# Fitting a nanobody to a polyketide cyclase

The target is a polyketide cyclase. The site combines largely hydrophobic strands, glycine-rich loops and helical surface bearing aspartates.

Target sequence: MPVMQSRIIHLSVEKPWAEVYDFAANPGNMPRWAAGLAGGLEADGEDWIAKGGPLGEVRVNFAPHNEFGVIDHVVTLPDGLKVYNALRVTPNGSGTEVSFTLLRLEGMTDEDFEQDASAITADLEMLKSLLEAD

Starting nanobody: ELQLVESGGGLVQAGGSLTVSCAASGDTFGISTMGWSRQAPGKERELVAEITSGGITKYADTVKGRFTISRDNAKNTLYLQMNSLKPEDTAMYYCAALSWRYQIPIDHWGQGTQVTVSG

Backbone model:
């Protein structure tokens, strides 16, 4: 598999790193800001089950708690396909930088890639809005 | 945006056959598993059949042996061949697709096509 084109989608949150990490790394919060998971997540042992439609369970495994801002997670589709989501938070002065590494998968058109970038941007903006709305 | 449009529903006599189809259009990149669900009046929605992008099929026990799911990836079209139809197969039949966008999967639904089995 060749090295894919990539884009890092990122923004700054005006909240301390620990607060942003605690919120964003909690899988129970993710349906509140990640539109693709708005149907909910329910714990099942060490994994989480995405409430999907009729086509079976989508299983999500998150990076364990860590001090480096890694919120990476692996999504397993009903047919066994695995999708790796690279979500990170790092200190930025008194605030936090949130980043997601978008990869251009084989077969994506320019329009597909831009639509995904826009969807990720919207999710991160929702996360920012929730965190900053104290 | 991914759009799913069902067609081919109608009235059929018990014991008869009918094929319903679903055309996928728009943002069809990343479509993985596709399937058919149905909902009869006053009943819960039931998954009828599903087929993976690799052609692996699964059926509800209530339709196994009578229904056949297939897909034509070149036409982005899903089919359900229904044989030996019974009155209890009467339902709105919905096309569904699981796609992954920016590496987080989402389900898509069609508007449905009515199948009515008389007799």
């Amino acid at each position: 598999m060749p090295v894919m084109q990539s884009r890092i989608i990122h923004l700054s949150v005006e909240k301390p790193w620990a607060e942003v990490y605690d919120f964003a790394a909690n899988p129970g919060n993710m349906p509140r800001w990640a539109a693709g998971l708005a149907g909910g997540l329910e714990a099942d042992g060490e994994d989480w089950i995405a409430k999907g439609g009729p086509l079976g369970e989508v299983r999500v495994n998150f990076a364990p708690h860590n001090e480096f801002g890694v919120i990476d997670h692996v999504v397993t589709l009903p047919d066994g396909l695995k999708v790796y989501n690279a979500l990170r938070v790092t200190p930025n002065g008194s605030g936090t930088e949130v980043s997601f590494t978008l990869l251009r998968l084989e077969g994506m058109t320019d329009e597909d890639f831009e639509q995904d970038a826009s969807a990720i941007t919207a999710d991160l903006e929702m996360l920012k809005s929730l965190l900053e709305a104290d | 945006e991914l759009q799913l449009v069902e067609s081919g529903g109608g009235l059929v006599q018990a014991g008869g056959s009918l094929t319903v189809s679903c055309a996928a259009s728009g943002d069809t990149f990343g479509i993985s598993t596709m399937g058919w669900s149905r909902q009869a009046p006053g009943k819960e929605r039931e998954l009828v059949a599903e087929i993976t992008s690799g052609g692996i099929t699964k059926y509800a026990d209530t339709v196994k042996g009578r229904f056949t799911i297939s897909r034509d990836n070149a036409k982005n079209t899903l089919y359900l061949q229904m044989n030996s139809l019974k009155p209890e197969d009467t339902a709105m039949y919905y096309c569904a697709a699981l796609s992954w966008r920016y590496q987080i999967p989402i389900d898509h639904w069609g508007q449905g096509t009515q199948v009515t089995v008389s007799g």

Every structure and binding outcome here is computed, not measured. Numbering runs sequentially along each chain, without an antibody scheme. Mutations are always in the binder, and each mutant faces the incumbent, the best design so far.

## 1. Does Ala97→Met + Trp100→Tyr + Tyr102→Phe improve binding?

Prediction: No, it makes binding worse.

In the binder's CDR3 loop, Tyr102 initially rests against target Phe100, Ile120 and Asp123, hydrogen-bonding to the last. Phenylalanine lacks the necessary hydroxyl, which may matter, but the mutant has no reliable pose to inspect.

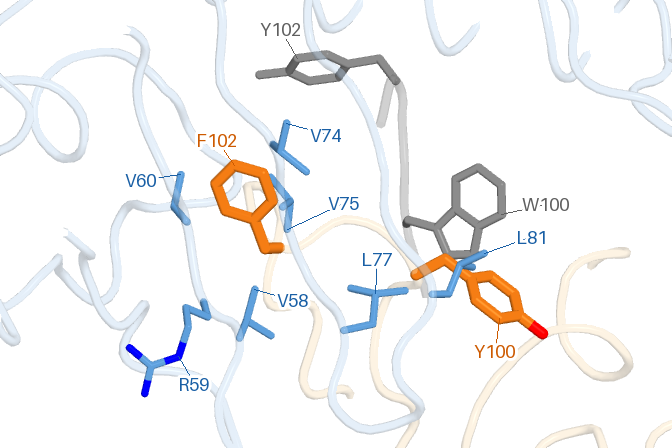
Tyr102→Phe + Trp100→Tyr on the earlier pose, with old side chains gray, new ones orange, and target residues including Val58, Val75 and Leu77 blue. These views use one predicted model apiece and draw its polar contacts as dashes; the text goes by what most predictions agree on, which may be fewer bonds.

## 2. Does Asp27→Tyr + Ser32→Asp + Asp107→Gly weaken or strengthen the grip?

Prediction: Neither, it is essentially unchanged.

In CDR1, Tyr27 gains a hydrogen bond to target Asp116, while Asp32 brings negative charge near target Asp79. The effects may cancel.

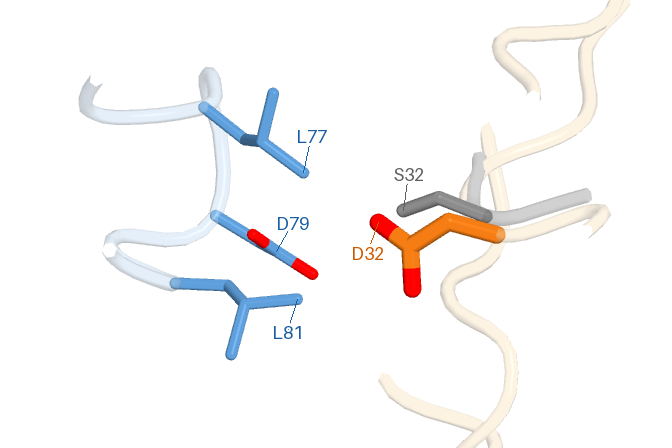
Ser32→Asp with target Leu77, Asp79 and Leu81.

## 3. Does Ala96→Gln + Trp100→Asn + Arg101→Tyr hurt binding?

Prediction: Yes, it hurts.

These CDR3 positions hardly engage the target beforehand, and the mutant cannot be placed confidently, so contacts offer no explanation.

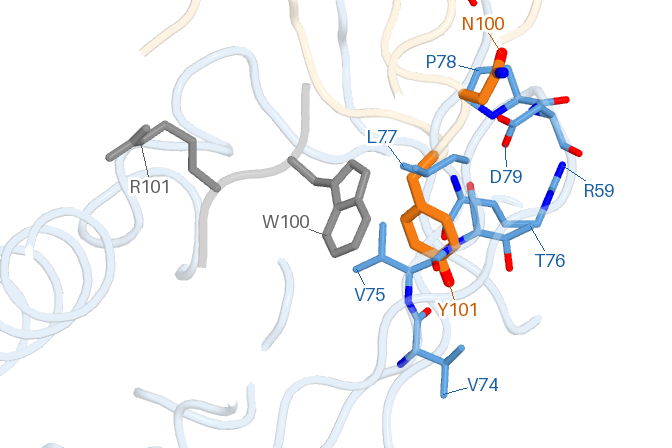
Arg101→Tyr + Trp100→Asn on the earlier pose, with target Leu55, Val75 and Leu77.

## 4. Does Phe29→Ser + Trp100→Tyr + Gln103→His + Pro105→Ile improve binding?

Prediction: No, it's roughly neutral.

The pose shifts, and CDR3's Tyr100 and His103 hydrogen-bond to target Asn85 and His73, respectively. Binder Tyr102 loses its bonds to target Asp116 and Asp123, suggesting an even trade.

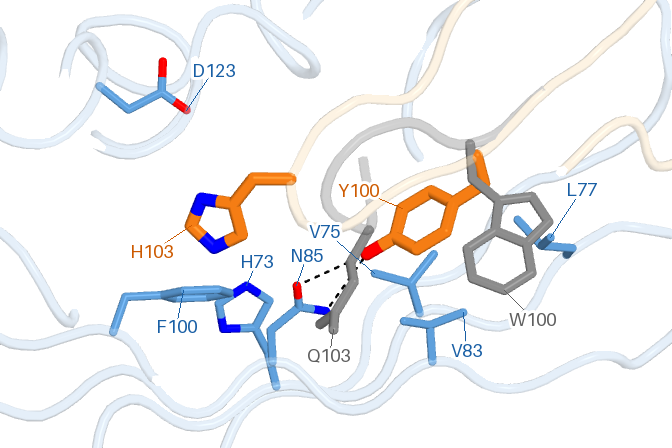
Gln103→His + Trp100→Tyr, old binder overlaid on the new pose, with target His73, Val83 and Asn85.

## 5. Does Trp100→Glu + Arg101→Thr + Ile104→Leu loosen or tighten the hold?

Prediction: It loosens it.

No dependable pose emerges. Making CDR3 more negative may suit this aspartate-bearing site poorly, though no single mutation can be blamed.

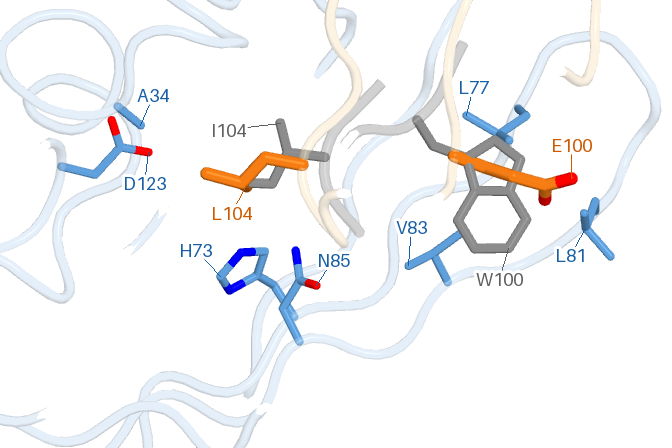
Trp100→Glu + Ile104→Leu with target His73, Leu77 and Val83.

## 6. Does Asp27→Glu + Glu50→Tyr + Tyr102→Trp + Pro105→Ile harm binding?

Prediction: No, binding stays about the same.

In a shifted pose, binder Trp102 still meets target Phe100 and Ile120 but lacks tyrosine's hydrogen bonds. Hydrophobic contacts may compensate: CDR2's Tyr50 reaches target Leu55, and CDR3's Ile105 reaches target Val58.

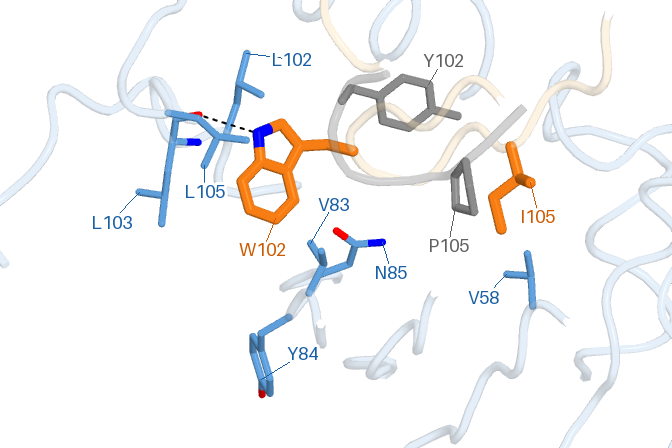
Tyr102→Trp + Pro105→Ile with target Val58, Val83 and Asn85.

## 7. Does Phe29→Val + Tyr102→Ser + Pro105→Arg improve binding?

Prediction: Yes, and this mutant becomes the incumbent.

The binder shifts. Where proline had no steady partner, Arg105 hydrogen-bonds to the backbone of target Lys51 and Gly52; arginine's long reach and multiple donors suit exposed loop carbonyls. CDR1's Val29 newly meets target Leu105, Gly107 and Met108.

The smaller binder Ser102 keeps contact with target Phe100 and bonds through its backbone to target Asn85, while binder Trp100 settles against target Leu37 and Val58. Credit belongs to the combination.

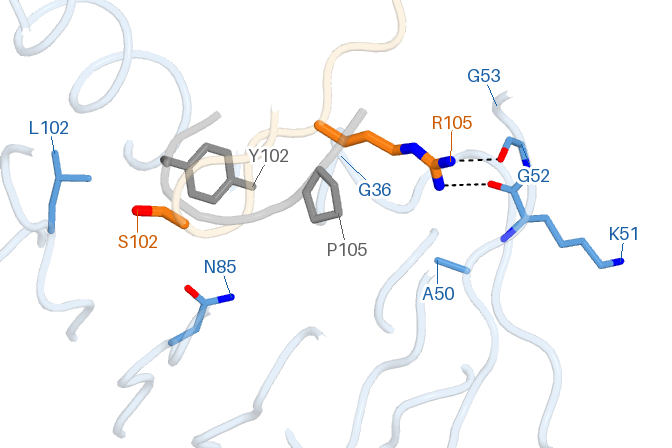
Tyr102→Ser + Pro105→Arg with target Lys51, Gly52 and Asn85.

## 8. Does Ser32→Thr weaken or strengthen the grip?

Prediction: It strengthens it, and Thr32 is kept.

This CDR1 position trades a hydrogen bond with target Asp79 for packing against target Leu77, plausibly through threonine's extra methyl group. Binder Thr52 also picks up target Pro78. The packing apparently outweighs the lost bonds, which include those from binder Arg105 to the target backbone.

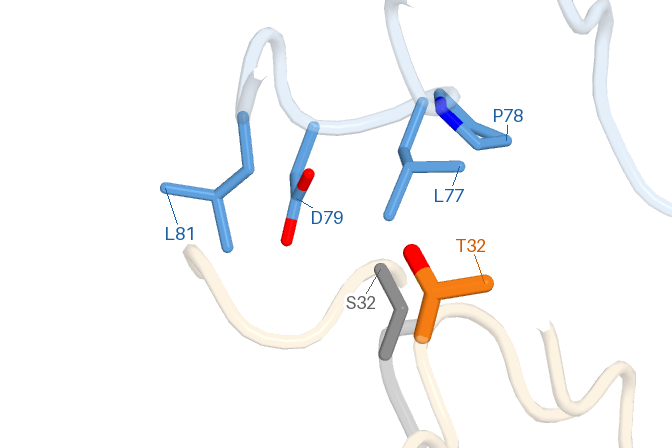
Ser32→Thr with target Leu77, Pro78 and Asp79.

## 9. Does Asp27→Glu + Val29→Ala + Thr32→Ser + Leu98→Pro hurt binding?

Prediction: Yes, badly.

The binder adopts a different pose. Its position 29 leaves the target loop around Met108, position 32 leaves target Leu77, and position 98 leaves target Leu55. Smaller CDR1 side chains and a proline constraining CDR3 could both contribute.

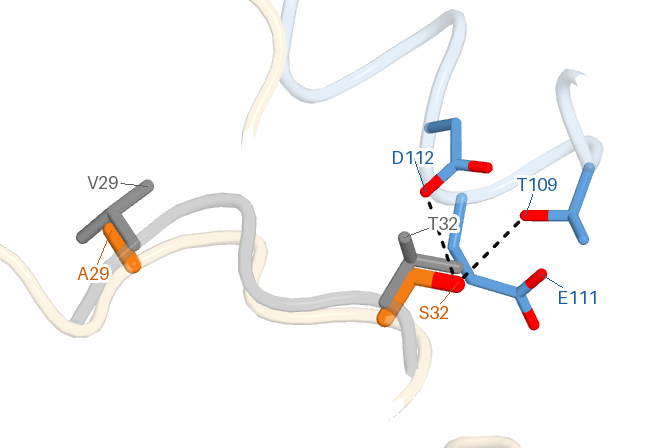
Thr32→Ser + Val29→Ala, old binder overlaid on the new pose, with target Thr109, Glu111 and Asp112.

## 10. Does Val29→Asn + Leu98→Trp + Ser102→Tyr + Arg105→Phe help binding?

Prediction: No, it makes binding far worse.

All four positions touch the target in the incumbent, and the mutant finds no convincing pose. Three new aromatic rings may fit poorly in CDR3, while asparagine puts a polar group where valine met target Leu105 and Met108.

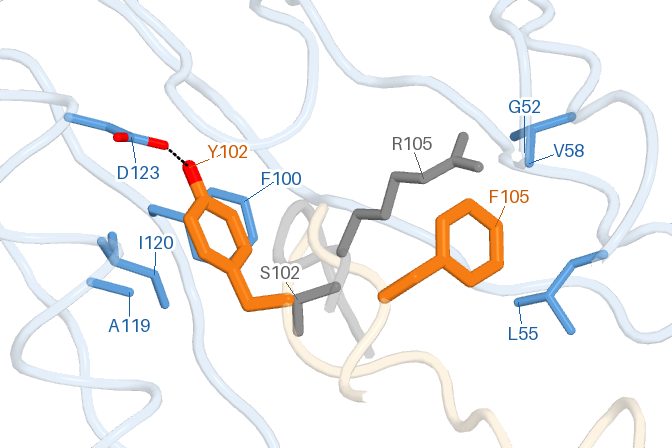
Ser102→Tyr + Arg105→Phe with target Gly52, Phe100 and Ile120.

## 11. Does Arg101→Ser loosen or tighten the hold?

Prediction: It loosens it greatly.

Binder Arg101 lies against target Leu105 and Met108 and forms a salt bridge with target Asp116. Serine has neither the reach nor the charge, and the pose becomes uncertain. This particular incumbent seems to depend on those contacts.

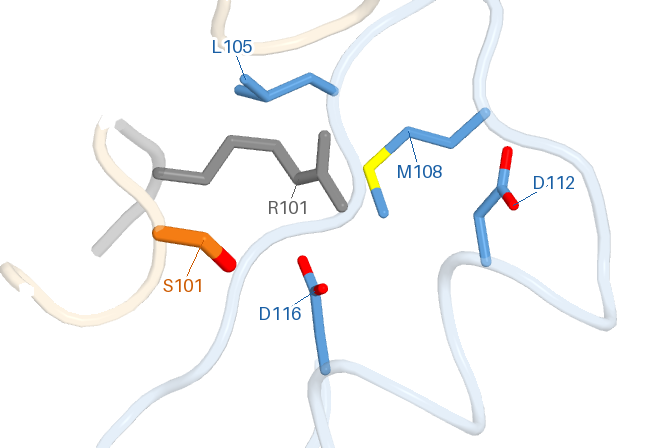
Arg101→Ser on the earlier pose, with target Leu105, Met108 and Asp116.

## 12. Does Arg105→Gly harm binding?

Prediction: Yes, severely.

Binder Arg105 nestles against target Gly36 and Gly52, whose lack of side chains allows a close approach. Without it, no reliable pose remains, perhaps because that packing disappears and CDR3 becomes floppier.

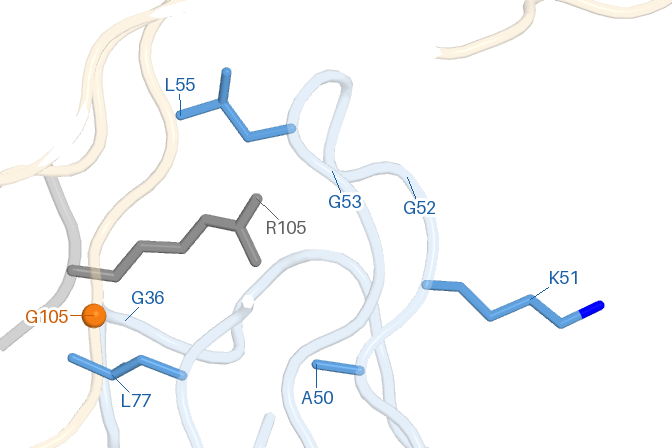
Arg105→Gly with target Gly36, Lys51 and Gly52.

## 13. Does Val29→Phe + Ser99→Thr + Trp100→Val + Arg101→Ser improve binding?

Prediction: Yes, and all four mutations carry forward.

The restored Phe29 spreads across target Glu106, Gly107, Met108 and Asp112. Binder Val100 keeps target Leu77 and adds Leu81, giving up tryptophan's wider reach. Binder Thr99 has no steady contact, and Thr32 leaves target Leu77.

Binder Ser101, so costly alone, only grazes target Asp116, but its neighbour Ser102 now hydrogen-bonds to that aspartate. This may replace the salt bridge: a mutation's cost can depend on its company.

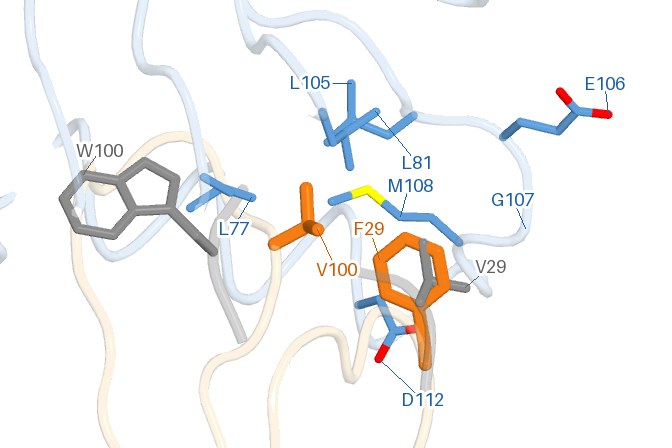
Trp100→Val + Val29→Phe with target Leu77, Leu81, Met108 and Asp112.

## 14. Does Thr52→Ile + Ala96→Lys + Val100→Tyr + Arg105→Lys weaken or strengthen the grip?

Prediction: It weakens it sharply.

The incumbent's Arg105 hydrogen-bonds to the backbone of target Ala50, Gly53 and Leu55, a network lysine probably cannot reproduce. Binder Lys96 also introduces charge where alanine touched target Leu55. Without a trustworthy pose, both explanations are tentative.

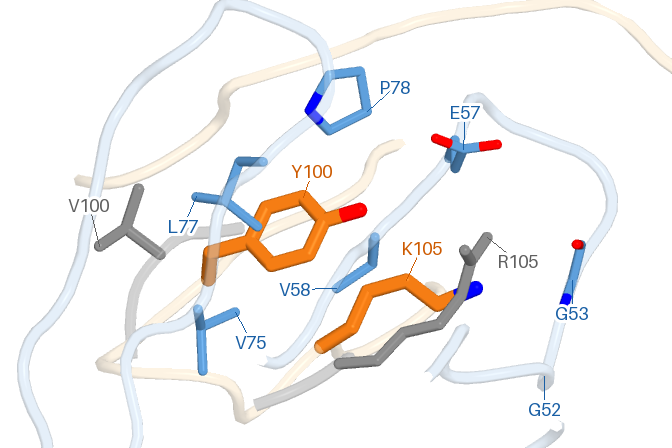
Arg105→Lys + Val100→Tyr on the earlier pose, with target Gly53, Val58 and Leu77.

## 15. Does Glu50→Val hurt binding?

Prediction: Yes, by a wide margin.

CDR2's Glu50 lies along target Leu55 and hydrogen-bonds to the backbone of target Gly56. Valine's short side chain cannot make that bond, which may explain why the mutant lacks a clear pose.

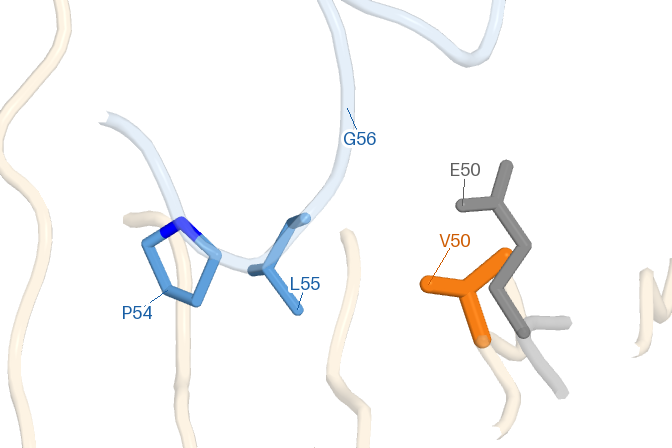
Glu50→Val with target Pro54, Leu55 and Gly56.

## What this target wants

Mutant 13 is the best design, predicted to bind far better than the start, with a moderately confident interface. It carries Ser32→Thr + Ser99→Thr + Trp100→Val + Arg101→Ser + Tyr102→Ser + Pro105→Arg.

Final sequence: ELQLVESGGGLVQAGGSLTVSCAASGDTFGITTMGWSRQAPGKERELVAEITSGGITKYADTVKGRFTISRDNAKNTLYLQMNSLKPEDTAMYYCAALTVSSQIRIDHWGQGTQVTVSG

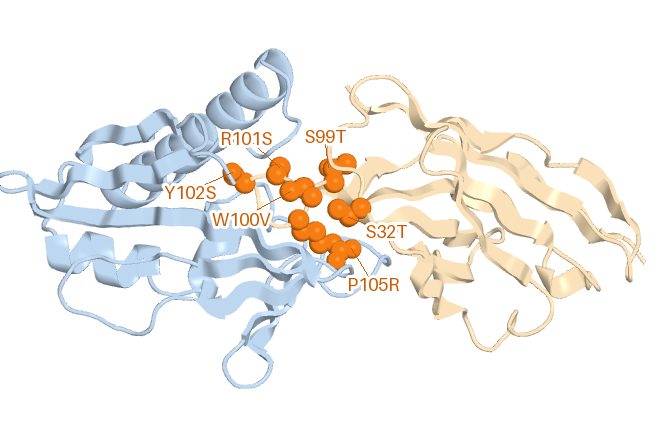
The final complex, target pale blue and binder pale orange, with side chains that differ from the start as orange spheres.

The predictions favor long polar side chains that bond to the target's loop backbone around Leu55, namely binder Arg105 and Glu50. They also favor hydrophobic cover: binder Ala96 and Leu98 on target Leu55, binder Val100 on target Leu77 and Leu81, and valine or phenylalanine at binder position 29 against target Met108. Threonine beats serine at position 32 where compared directly.

In the best poses, target Asp116 has a partner, either binder Arg101 or Ser102. The predictions argue against removing that partner without a replacement, shortening Glu50 or Arg105, or adding several bulky residues to CDR3 at once.